Antibody mutations against an Achromobacter AlpA family phage regulatory protein

Target sequence: MHSLQNTPTAPSATPTPTGDRLYRLTDVERVVSLKKSKIYALIKLEQFPRQRKIDGASRWVASEIDRWVAER

Starting antibody Fv, with heavy chain (HC) and light chain (LC) each numbered sequentially: VH: QVQLVQSGAEVKKPGSSVKVSCKASGGTSDDYAISWVRQAPGQGLEYLGEVELDFDIPWYNKKFKGRVTITADKSTSTAYMELSSLRSEDTAVYYCARTDFTPDRSGGSLQYWGQGTMVTVSS VL: DVVMTQSPLSLPVTLGQPASISCRSSQSLLFGGGNNYLNWFQQRPGQSPRRLIYKASNRASGVPDRFSGSGSGTDFTLKISRVEAEDVGVYYCMQSLQEPLTFGQGTKLEIK

Predicted complex (target, then binder):
């Protein structure tokens, strides 16, 4: 995605943990084969799914990451 | 050990902007975020947003979207919050607060707080 | 946004007596392995907030053991076993599960 409908400026989408998993940064790095610095650079350019914070910890919605990978 | 030192008090006219700084020092973590929280006189606490210092990646409370800009300068360990189109309702003490990220990111939020910066908006 | 509701909003107490403050969230704060993402802060008059409790029941460093937190899901309690003069101030709960971070309205503790 991240050049599709998933580039709105709304930062706090409603990711629910109900049926979707949350990836930690290490999971994201493994799935997308990119390191933290590149991932965050893409987020700043609005070209990668934005993280959410849970008690200060960065998490990513797994379906958003998987969709980003499928669209590459 | 961790210290957050904010810039001094500001008196502003409606329609103008204010930029408050928050300089972080000390501690053992280089991976942290600076959050901004304000408190109007006699009122509670209200979260404006945050920035991760290393990558200057902001997050904004949508209540303030379009009026707040939060940035970071890693070389000086300083975060900034700029609020534009000021109104009298923006009169408040503006606090910065720091969240240190541990490897497992389990240590909680808003661990350390700055001294606060009073911003007064009046004609 | 998660709405945090505190009660009471004003809490006069006698020195040496216990105090109890309730916080309710509009959504469960329980997530991932039994953690409740509820925090308590103290703000003494004229001072910045200070974290007392994180993850519902863990005392922050330097916080006296007369402060304790409990609760799960949507209902949480802060207790002070024996109120001291230095405990005067406003107490806030805050959820950290979901952005934006949201605070309760505050509970003003006063010595009567």
């Amino acid at each position: 995605m991240h050049s599709l409908q998933n580039t709105p400026t709304a930062p706090s989408a409603t990711p629910t943990p109900t049926g979707d998993r949350l990836y930690r940064l290490t999971d994201v790095e493994r799935v997308v084969s990119l390191k933290k610095s590149k991932i965050y650079a893409l987020i700043k350019l609005e070209q990668f799914p934005r993280q959410r914070k849970i008690d200060g910890a960065s998490r990513w919605v797994a379906s958003e990451i998987d969709r980003w990978v499928a669209e590459r | 050990q961790v210290q957050l030192v904010q810039s001094g008090a500001e008196v502003k006219k409606p329609g103008s902007s204010v930029k408050v700084s928050c300089k972080a020092s000390g501690g053992t973590s280089d991976d942290y975020a600076i959050s901004w929280v304000r408190q109007a006189p006699g009122q509670g606490l209200e979260y404006l947003g945050e920035v991760e210092l290393d990558f200057d990646i902001p997050w904004y409370n949508k209540k303030f979207k379009g009026r707040v800009t939060i940035t970071a300068d890693k070389s000086t360990s300083t975060a900034y919050m700029e609020l534009s189109s000021l109104r009298s309702e923006d009169t408040a003490v503006y606090y910065c607060a720091r969240t240190d990220f541990t490897p497992d990111r389990s240590g909680g939020s808003l661990q350390y707080w700055g001294q606060g910066t009073m911003v007064t908006v009046s004609s | 946004d998660v709405v945090m509701t505190q009660s009471p909003l004003s809490l006069p107490v006698t020195l040496g007596q216990p105090a109890s403050i309730s916080c309710r969230s509009s959504q469960s704060l329980l997530f991932g392995g039994g953690n409740n993402y509820l925090n308590w802060f103290q703000q003494r008059p004229g001072q910045s907030p200070r974290r007392l409790i994180y993850k519902a029941s863990n005392r922050a460093s330097g916080v006296p053991d007369r402060f304790s937190g409990s609760g799960s899901g949507t209902d949480f309690t802060l207790k002070i076993s024996r109120v001291e003069a230095e405990d005067v101030g406003v107490y806030y709960c805050m959820q950290s599960l979901q952005e934006p971070l949201t605070f309760g309205q505050g509970t003003k503790l006063e010595i009567k």

All structures here are computed, and every effect on binding is a prediction drawn from them rather than a measurement.

1. Problem: Evaluate the effect of serine in place of HC Arg105 on predicted affinity. Solution: There is no discernible effect. The arginine, in CDR-H3, only grazes target Ala57. Serine hydrogen-bonds to target Arg59, and the antibody shifts so that LC Leu97 rests against target Ile54. These contacts bring no net advantage, and the starting design remains the current lead.

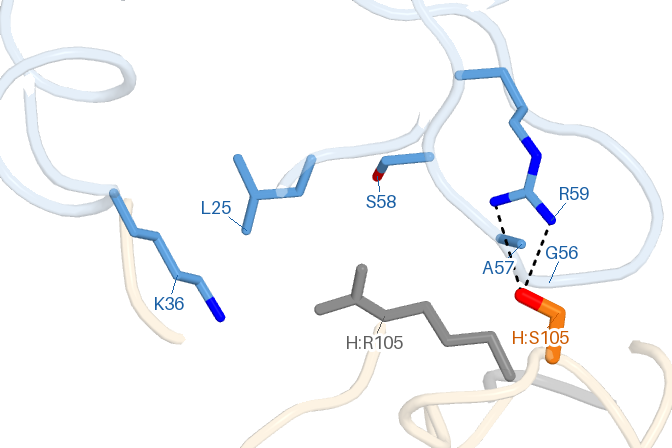
Serine (orange) in place of HC Arg105 (gray), with target residues in blue, including Ala57 and Arg59. The close-ups each come from a single predicted structure, whose polar contacts are dashed; only those that persist from model to model count as bonds in the text.

2. Problem: State whether aspartate in place of HC Ile57 is favourable or unfavourable for modelled binding. Solution: Neither; it looks neutral. This CDR-H2 isoleucine lies against target Tyr40, whereas aspartate only brushes target Tyr40, Gln51 and Lys53. As the pose adjusts, HC Phe55 leaves target Ser37 and HC Phe101 leaves target Gly56. New contacts from HC Glu52 to target Ala57 and the Ser58 backbone may compensate. The mutation is not kept.

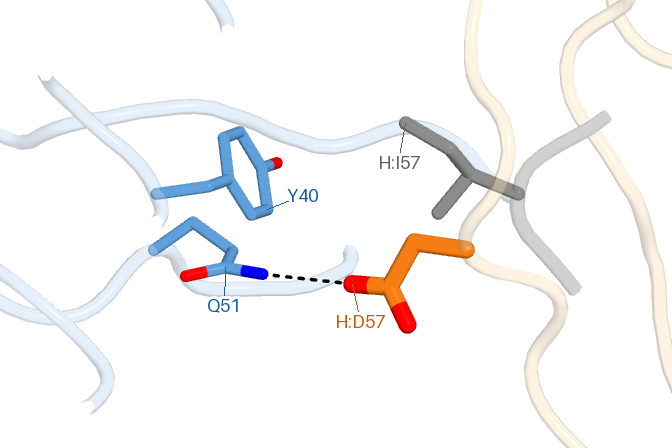
Aspartate in place of HC Ile57, with target Tyr40 and Gln51 and the old binder overlaid on the new pose.

3. Problem: True or false: aspartate in place of HC Glu52 is predicted to favour binding. Solution: False; predicted binding is about the same. The shorter CDR-H2 side chain gives up packing against target Lys53 and a hydrogen bond to target Ser58, but retains the salt bridge to Lys53. This suggests that charge matters more than reach here. The current lead keeps glutamate.

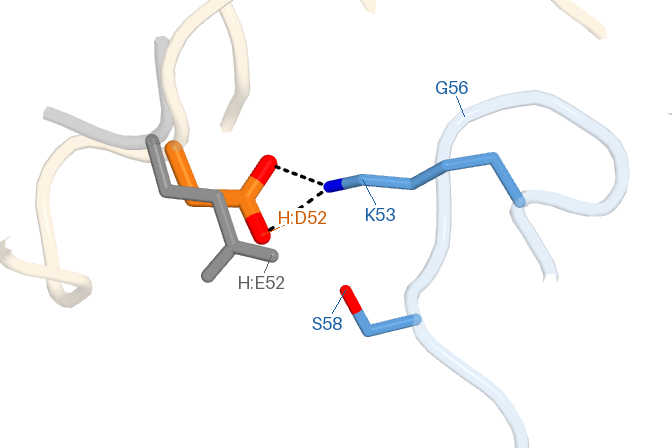
Aspartate in place of HC Glu52, overlaid beside target Lys53, Gly56 and Ser58.

4. Problem: Does arginine in place of HC Pro103 weaken the modelled interaction? Solution: No, it is predicted to tighten. Neither residue holds a steady target contact from this CDR-H3 position, so the benefit appears indirect. In the shifted pose, HC Ser106 meets target Asp55 and hydrogen-bonds to its backbone, while HC Phe55 loses target Ser37. Removing proline's backbone constraint may let the loop settle differently. This mutant becomes the current lead.

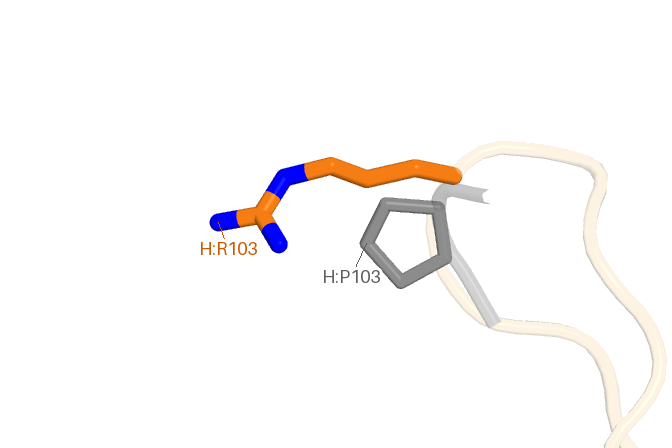
Arginine in place of HC Pro103, overlaid, with no target residue near enough to be drawn.

5. Problem: Is aspartate in place of HC Phe55 expected to give the target a stronger partner than the current lead? Solution: No, a weaker one is predicted. The CDR-H2 phenylalanine lies against target Lys36 and Tyr40, while aspartate hardly reaches Lys36. The pose moves, breaking hydrogen bonds from HC Pro58 to target Arg50 and from HC Ser109 to target Asp55. A small acid apparently cannot replace the ring's broad nonpolar surface, even beside a lysine. Phenylalanine stays.

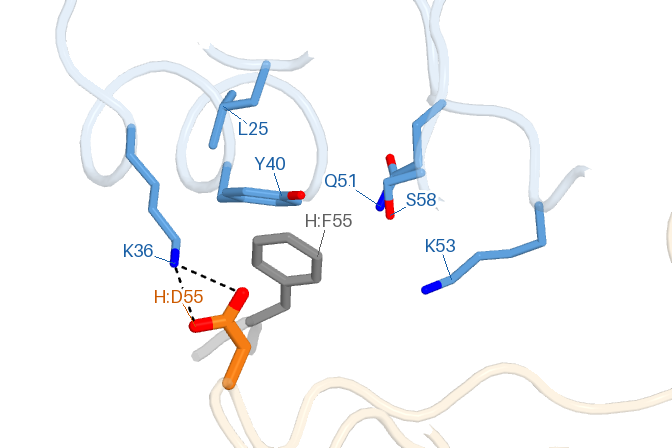
Aspartate in place of HC Phe55, with target residues including Lys36 and Tyr40.

6. Problem: Evaluate the effect of lysine in place of LC Tyr37 on predicted affinity. Solution: Predicted affinity decreases sharply. The CDR-L1 tyrosine covers target Ile54 and Asp55. The mutant cannot be placed reliably on the target, so its contacts are unknown, but a flexible, charged chain is probably a poor substitute for a ring against isoleucine. Tyrosine stays.

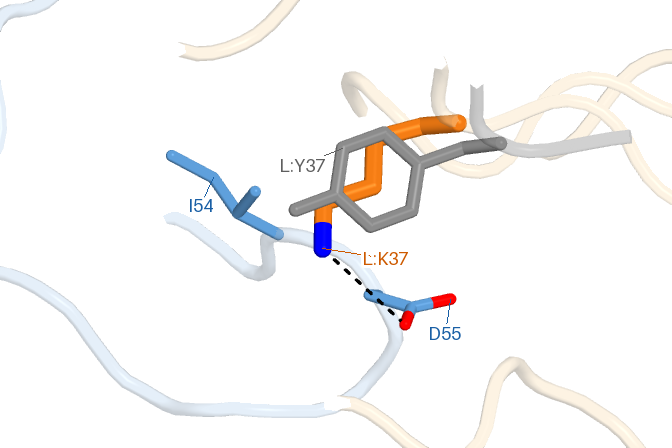
Lysine in place of LC Tyr37, with target Ile54 and Asp55.

7. Problem: State whether isoleucine in place of HC Ser109 is favourable or unfavourable for modelled binding. Solution: Neither; the prediction hardly moves. The CDR-H3 serine hydrogen-bonds with target Asp55, whereas isoleucine simply leans on it. HC Ser106 also loses its bond to that residue's backbone, but HC Glu52 gains packing and a hydrogen bond with target Tyr40. The exchanges seem to cancel, and the current lead is unchanged.

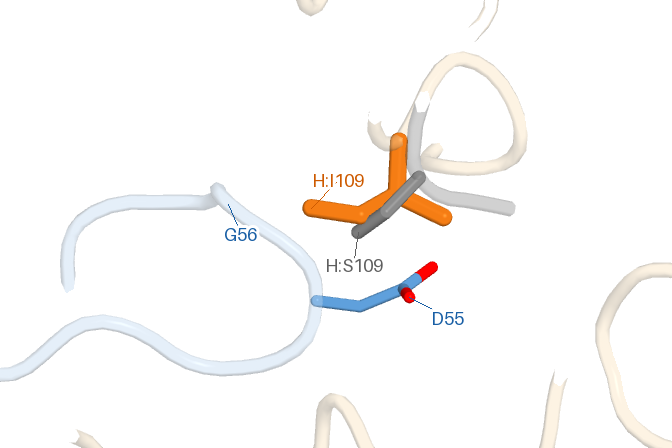
Isoleucine in place of HC Ser109, with target Asp55 and Gly56.

8. Problem: True or false: tyrosine in place of HC Gly108 is predicted to favour binding. Solution: False; it is predicted to disfavour binding. Despite its size, tyrosine only skims target Asp55, as glycine does. The pose shifts, adding CDR-H2 contacts with target Ser37, Tyr40 and Lys44 but breaking the bond from HC Ser106 to the target Asp55 backbone. The contacts do not clearly explain the decline; CDR-H3 may need glycine's flexibility. The mutation is dropped.

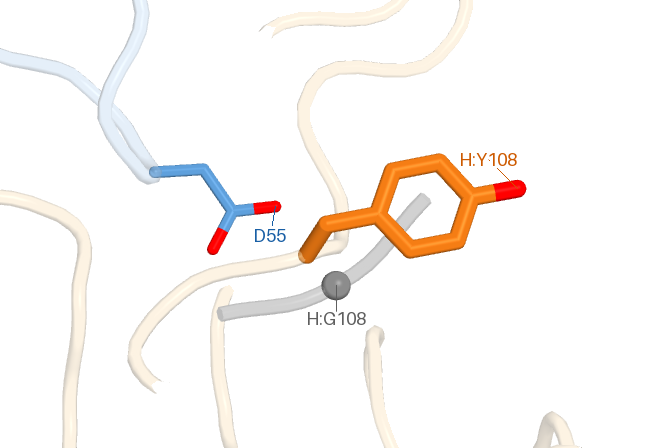
Tyrosine in place of HC Gly108, with target Asp55.

9. Problem: Does leucine in place of LC Glu99 weaken the modelled interaction? Solution: No, the modelled interaction tightens. This CDR-L3 position loses a hydrogen bond to the backbone of target Lys53 but still packs against that residue, and leucine may suit the hydrocarbon stretch of the lysine. Repositioning may also help: HC Asp31 forms a salt bridge with target Lys36, HC Phe55 regains target Ser37, and HC Asp104 meets target Arg24, although HC Ser106 loses its packing against target Asp55. This mutant becomes the current lead, retaining HC Arg103.

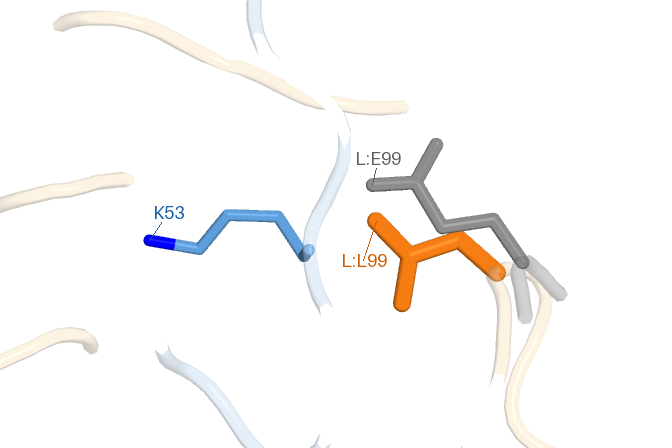
Leucine in place of LC Glu99, overlaid beside target Lys53.

10. Problem: Would arginine in place of HC Asp31 give the target a stronger predicted partner? Solution: No, a weaker one is expected. The CDR-H1 aspartate pairs with target Lys36, whereas arginine finds no lasting contact, and HC Phe55 slips off target Ser37. The likely cost is exchanging a salt bridge for a positive charge near a lysine. Aspartate stays.

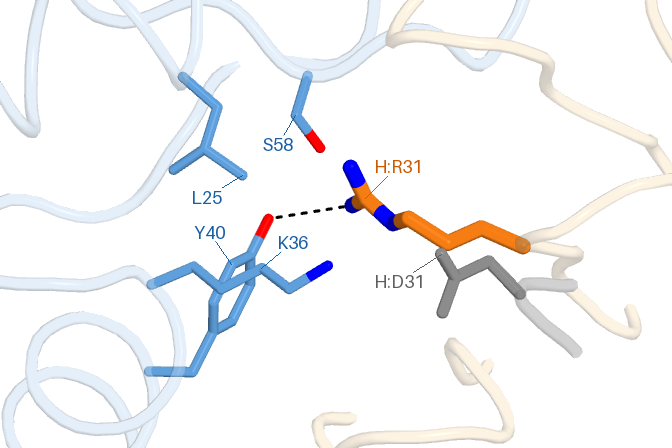
Arginine in place of HC Asp31, with target residues including Lys36 and Tyr40.

11. Problem: Evaluate the effect of glutamate in place of HC Asp56 on computed affinity. Solution: Computed affinity decreases. The CDR-H2 aspartate forms a salt bridge with target Lys44, which glutamate only grazes. Since the charge is the same, the extra methylene probably carries the carboxylate out of position. The current lead stands.

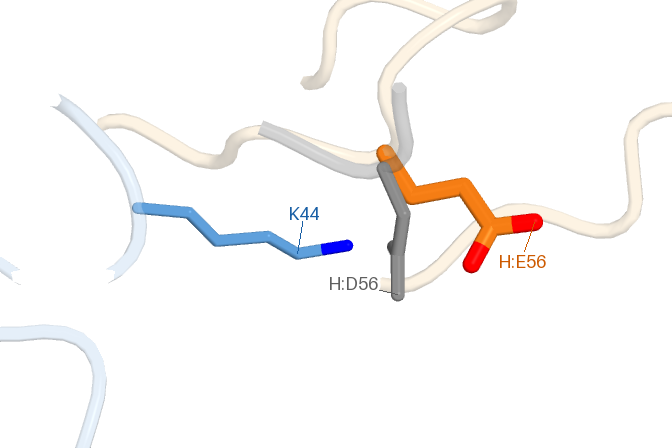
Glutamate in place of HC Asp56, with target Lys44.

12. Problem: State whether tyrosine in place of LC Leu99 is favourable or unfavourable for predicted binding. Solution: It is predicted to be unfavourable. Tyrosine preserves the packing against target Lys53 and adds a hydrogen bond to the target Gly56 backbone. However, the pose changes and the HC Asp104 backbone loses its bond to target Arg59. The ring may be too bulky for the arrangement that leucine allows. Leucine is retained.

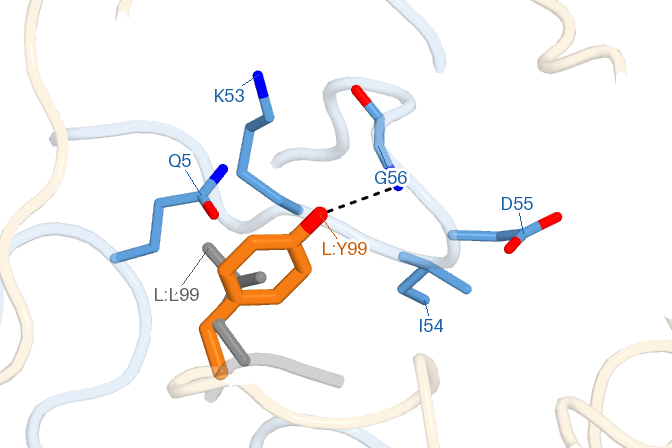
Tyrosine in place of LC Leu99, with target residues including Lys53 and Gly56.

13. Problem: True or false: tyrosine in place of HC Glu50 is predicted to favour binding. Solution: True. In the current lead, this CDR-H2 glutamate scarcely reaches target Lys53. Tyrosine lies against that lysine and hydrogen-bonds to target Arg50, so a ring with a polar tip seems to fill the site better. Elsewhere, HC Asp54 pairs with target Lys36 and HC Arg103 reaches target Leu25 and Thr26, while hydrogen bonds from HC Glu52 to target Ser58 and HC Ser109 to target Asp55 are lost. The mutation joins HC Arg103 and LC Leu99 in the current lead.

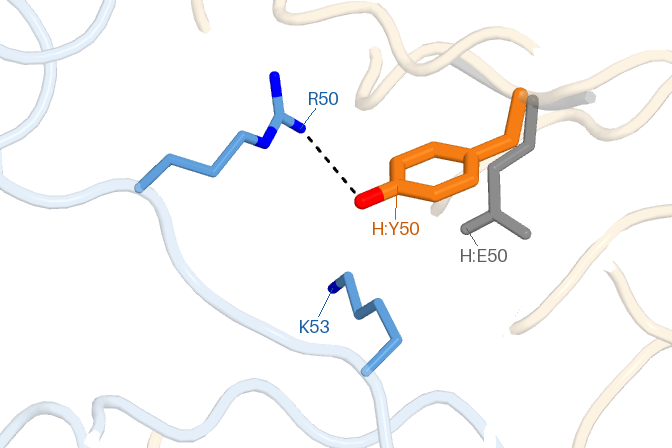
Tyrosine in place of HC Glu50, with target Arg50 and Lys53.

14. Problem: Does aspartate in place of HC Ile57, made in this current lead, weaken the modelled interaction? Solution: Yes, severe weakening is predicted. Isoleucine now sits against target Ile43 and Lys44, and the mutant yields no trustworthy pose. The same mutation looks neutral in mutant 2, where the isoleucine being replaced contacts target Tyr40. Its new surroundings may depend more on a nonpolar side chain, so tolerance in one design need not carry over to another. Isoleucine stays.

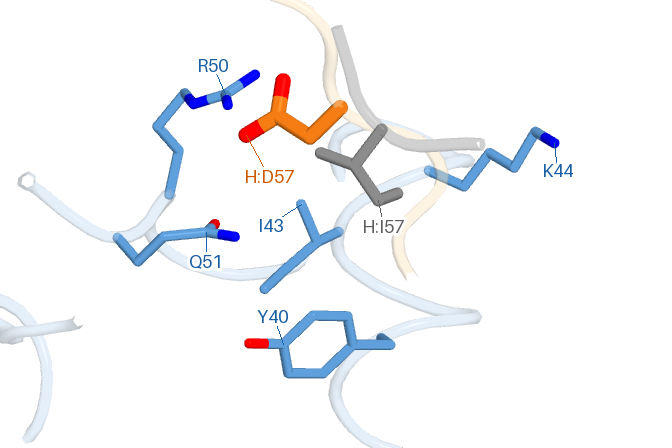
Aspartate in place of HC Ile57, laid onto the earlier pose, with target residues including Ile43 and Lys44.

15. Problem: Is histidine in place of LC Phe31 expected to give the target a stronger partner? Solution: No, a much weaker one is predicted. The CDR-L1 phenylalanine spans target Thr16, Leu22 and Ile54, of which histidine keeps only Ile54. Heavy-chain packing against target Leu25, Lys44 and Arg50 is also reduced, although HC Phe101 gains target Gly56. The smaller, more polar ring probably suits this largely hydrophobic patch poorly. The mutation is dropped.

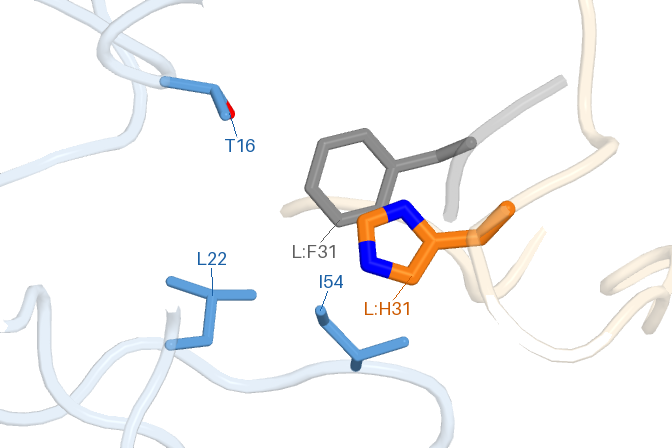
Histidine in place of LC Phe31, with target Thr16, Leu22 and Ile54.

16. Problem: Evaluate the effect of serine in place of HC Arg105 on the predicted affinity of this current lead. Solution: Predicted affinity falls steeply, in contrast to mutant 1. Arginine still makes only glancing contact with target Ala57, and the serine mutant has no dependable pose. The contacts do not explain the result, though the intervening mutations may have made CDR-H3 more reliant on this residue. Arginine stays.

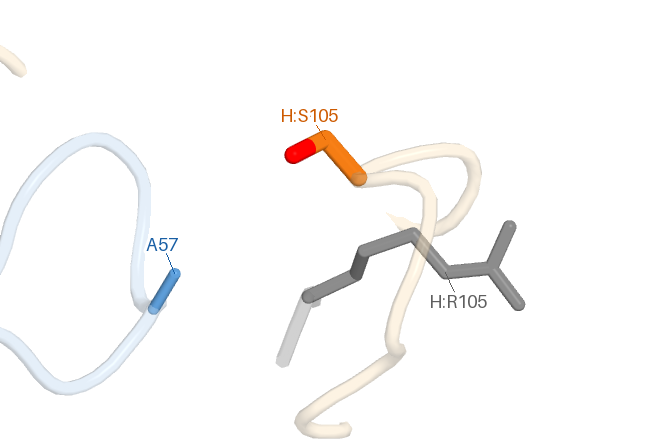
Serine in place of HC Arg105, laid onto the earlier pose, with target Ala57.

17. Problem: State whether tryptophan in place of LC Tyr37 is favourable or unfavourable for modelled binding. Solution: It is strongly unfavourable in the model. Tryptophan keeps target Ile54 and Asp55 and adds target Leu22 and Arg59, while CDR-H3 also gains packing. Yet the pose shifts, costing HC Tyr50 its bond to target Arg50, and HC Glu52 its bond to target Gln51 and its packing against Lys53. The larger ring seems to gain local contact at the expense of CDR-H2. The current lead stands.

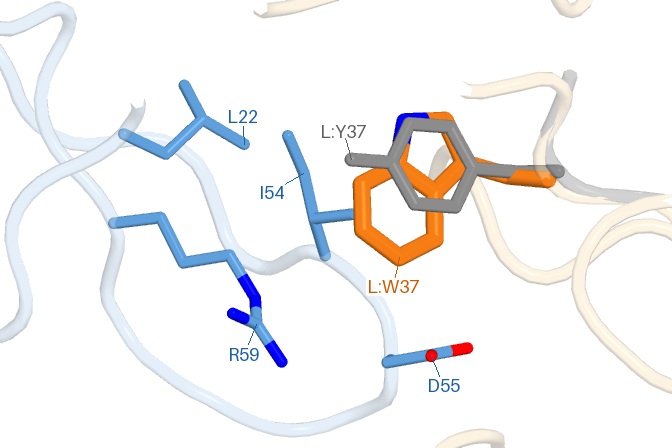
Tryptophan in place of LC Tyr37, overlaid beside target Leu22, Ile54, Asp55 and Arg59.

18. Problem: True or false: glutamate in place of LC Gln98 is predicted to favour binding. Solution: False; it is predicted to disfavour binding greatly. The CDR-L3 glutamine only brushes target Lys53, and no reliable pose emerges with glutamate. So light a contact does not explain the loss, but a nearby lysine evidently does not guarantee that an acid will help. Glutamine stays.

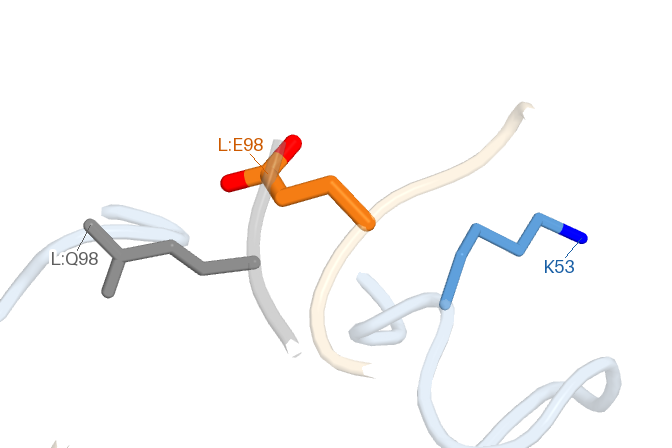
Glutamate in place of LC Gln98, with target Lys53.

The best design overall is mutant 13, with arginine in place of HC Pro103, leucine in place of LC Glu99 and tyrosine in place of HC Glu50. It is predicted to bind far better than the starting design, and its interface is modelled with moderate confidence.

Its sequence: VH: QVQLVQSGAEVKKPGSSVKVSCKASGGTSDDYAISWVRQAPGQGLEYLGYVELDFDIPWYNKKFKGRVTITADKSTSTAYMELSSLRSEDTAVYYCARTDFTRDRSGGSLQYWGQGTMVTVSS VL: DVVMTQSPLSLPVTLGQPASISCRSSQSLLFGGGNNYLNWFQQRPGQSPRRLIYKASNRASGVPDRFSGSGSGTDFTLKISRVEAEDVGVYYCMQSLQLPLTFGQGTKLEIK

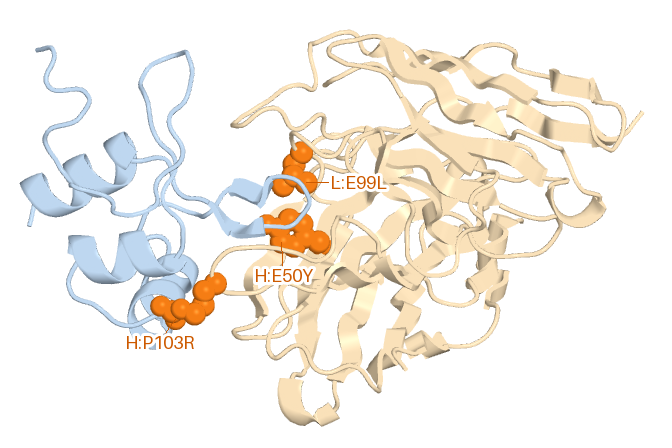
The whole final complex, with the target pale blue, the binder pale orange and the side chains that differ from the start as orange spheres.

The predictions favour a binder that surrounds target residues Lys53 to Gly56. LC Phe31 and LC Tyr37 supply aromatic rings against target Ile54, while LC Ser96, HC Ser106 and HC Ser109 hydrogen-bond with target Asp55, though isoleucine is tolerated at HC 109 where tested. Target Lys53 is best served by packing from HC Tyr50 and LC Leu99 together with an acid at HC 52.

Along the target helix from Lys36 to Lys44, the models favour nonpolar side chains at HC Phe55 and HC Ile57, flanked by acids: HC Asp31 and HC Asp54 for target Lys36, and HC Asp56 for target Lys44. In CDR-H3 they favour glycine at HC 108 and arginine at HC 103, which in the final complex pairs with target Glu29 as HC Asp104 pairs with target Arg24.

The predictions argue against replacing the contacting rings with charged or more polar residues, enlarging LC Tyr37 or LC Leu99, reversing the charge of HC Asp31, or lengthening HC Asp56. They also favour keeping HC Ile57, HC Arg105 and LC Gln98, since neither tolerance in an earlier design nor sparse contact shows that a position is free to change.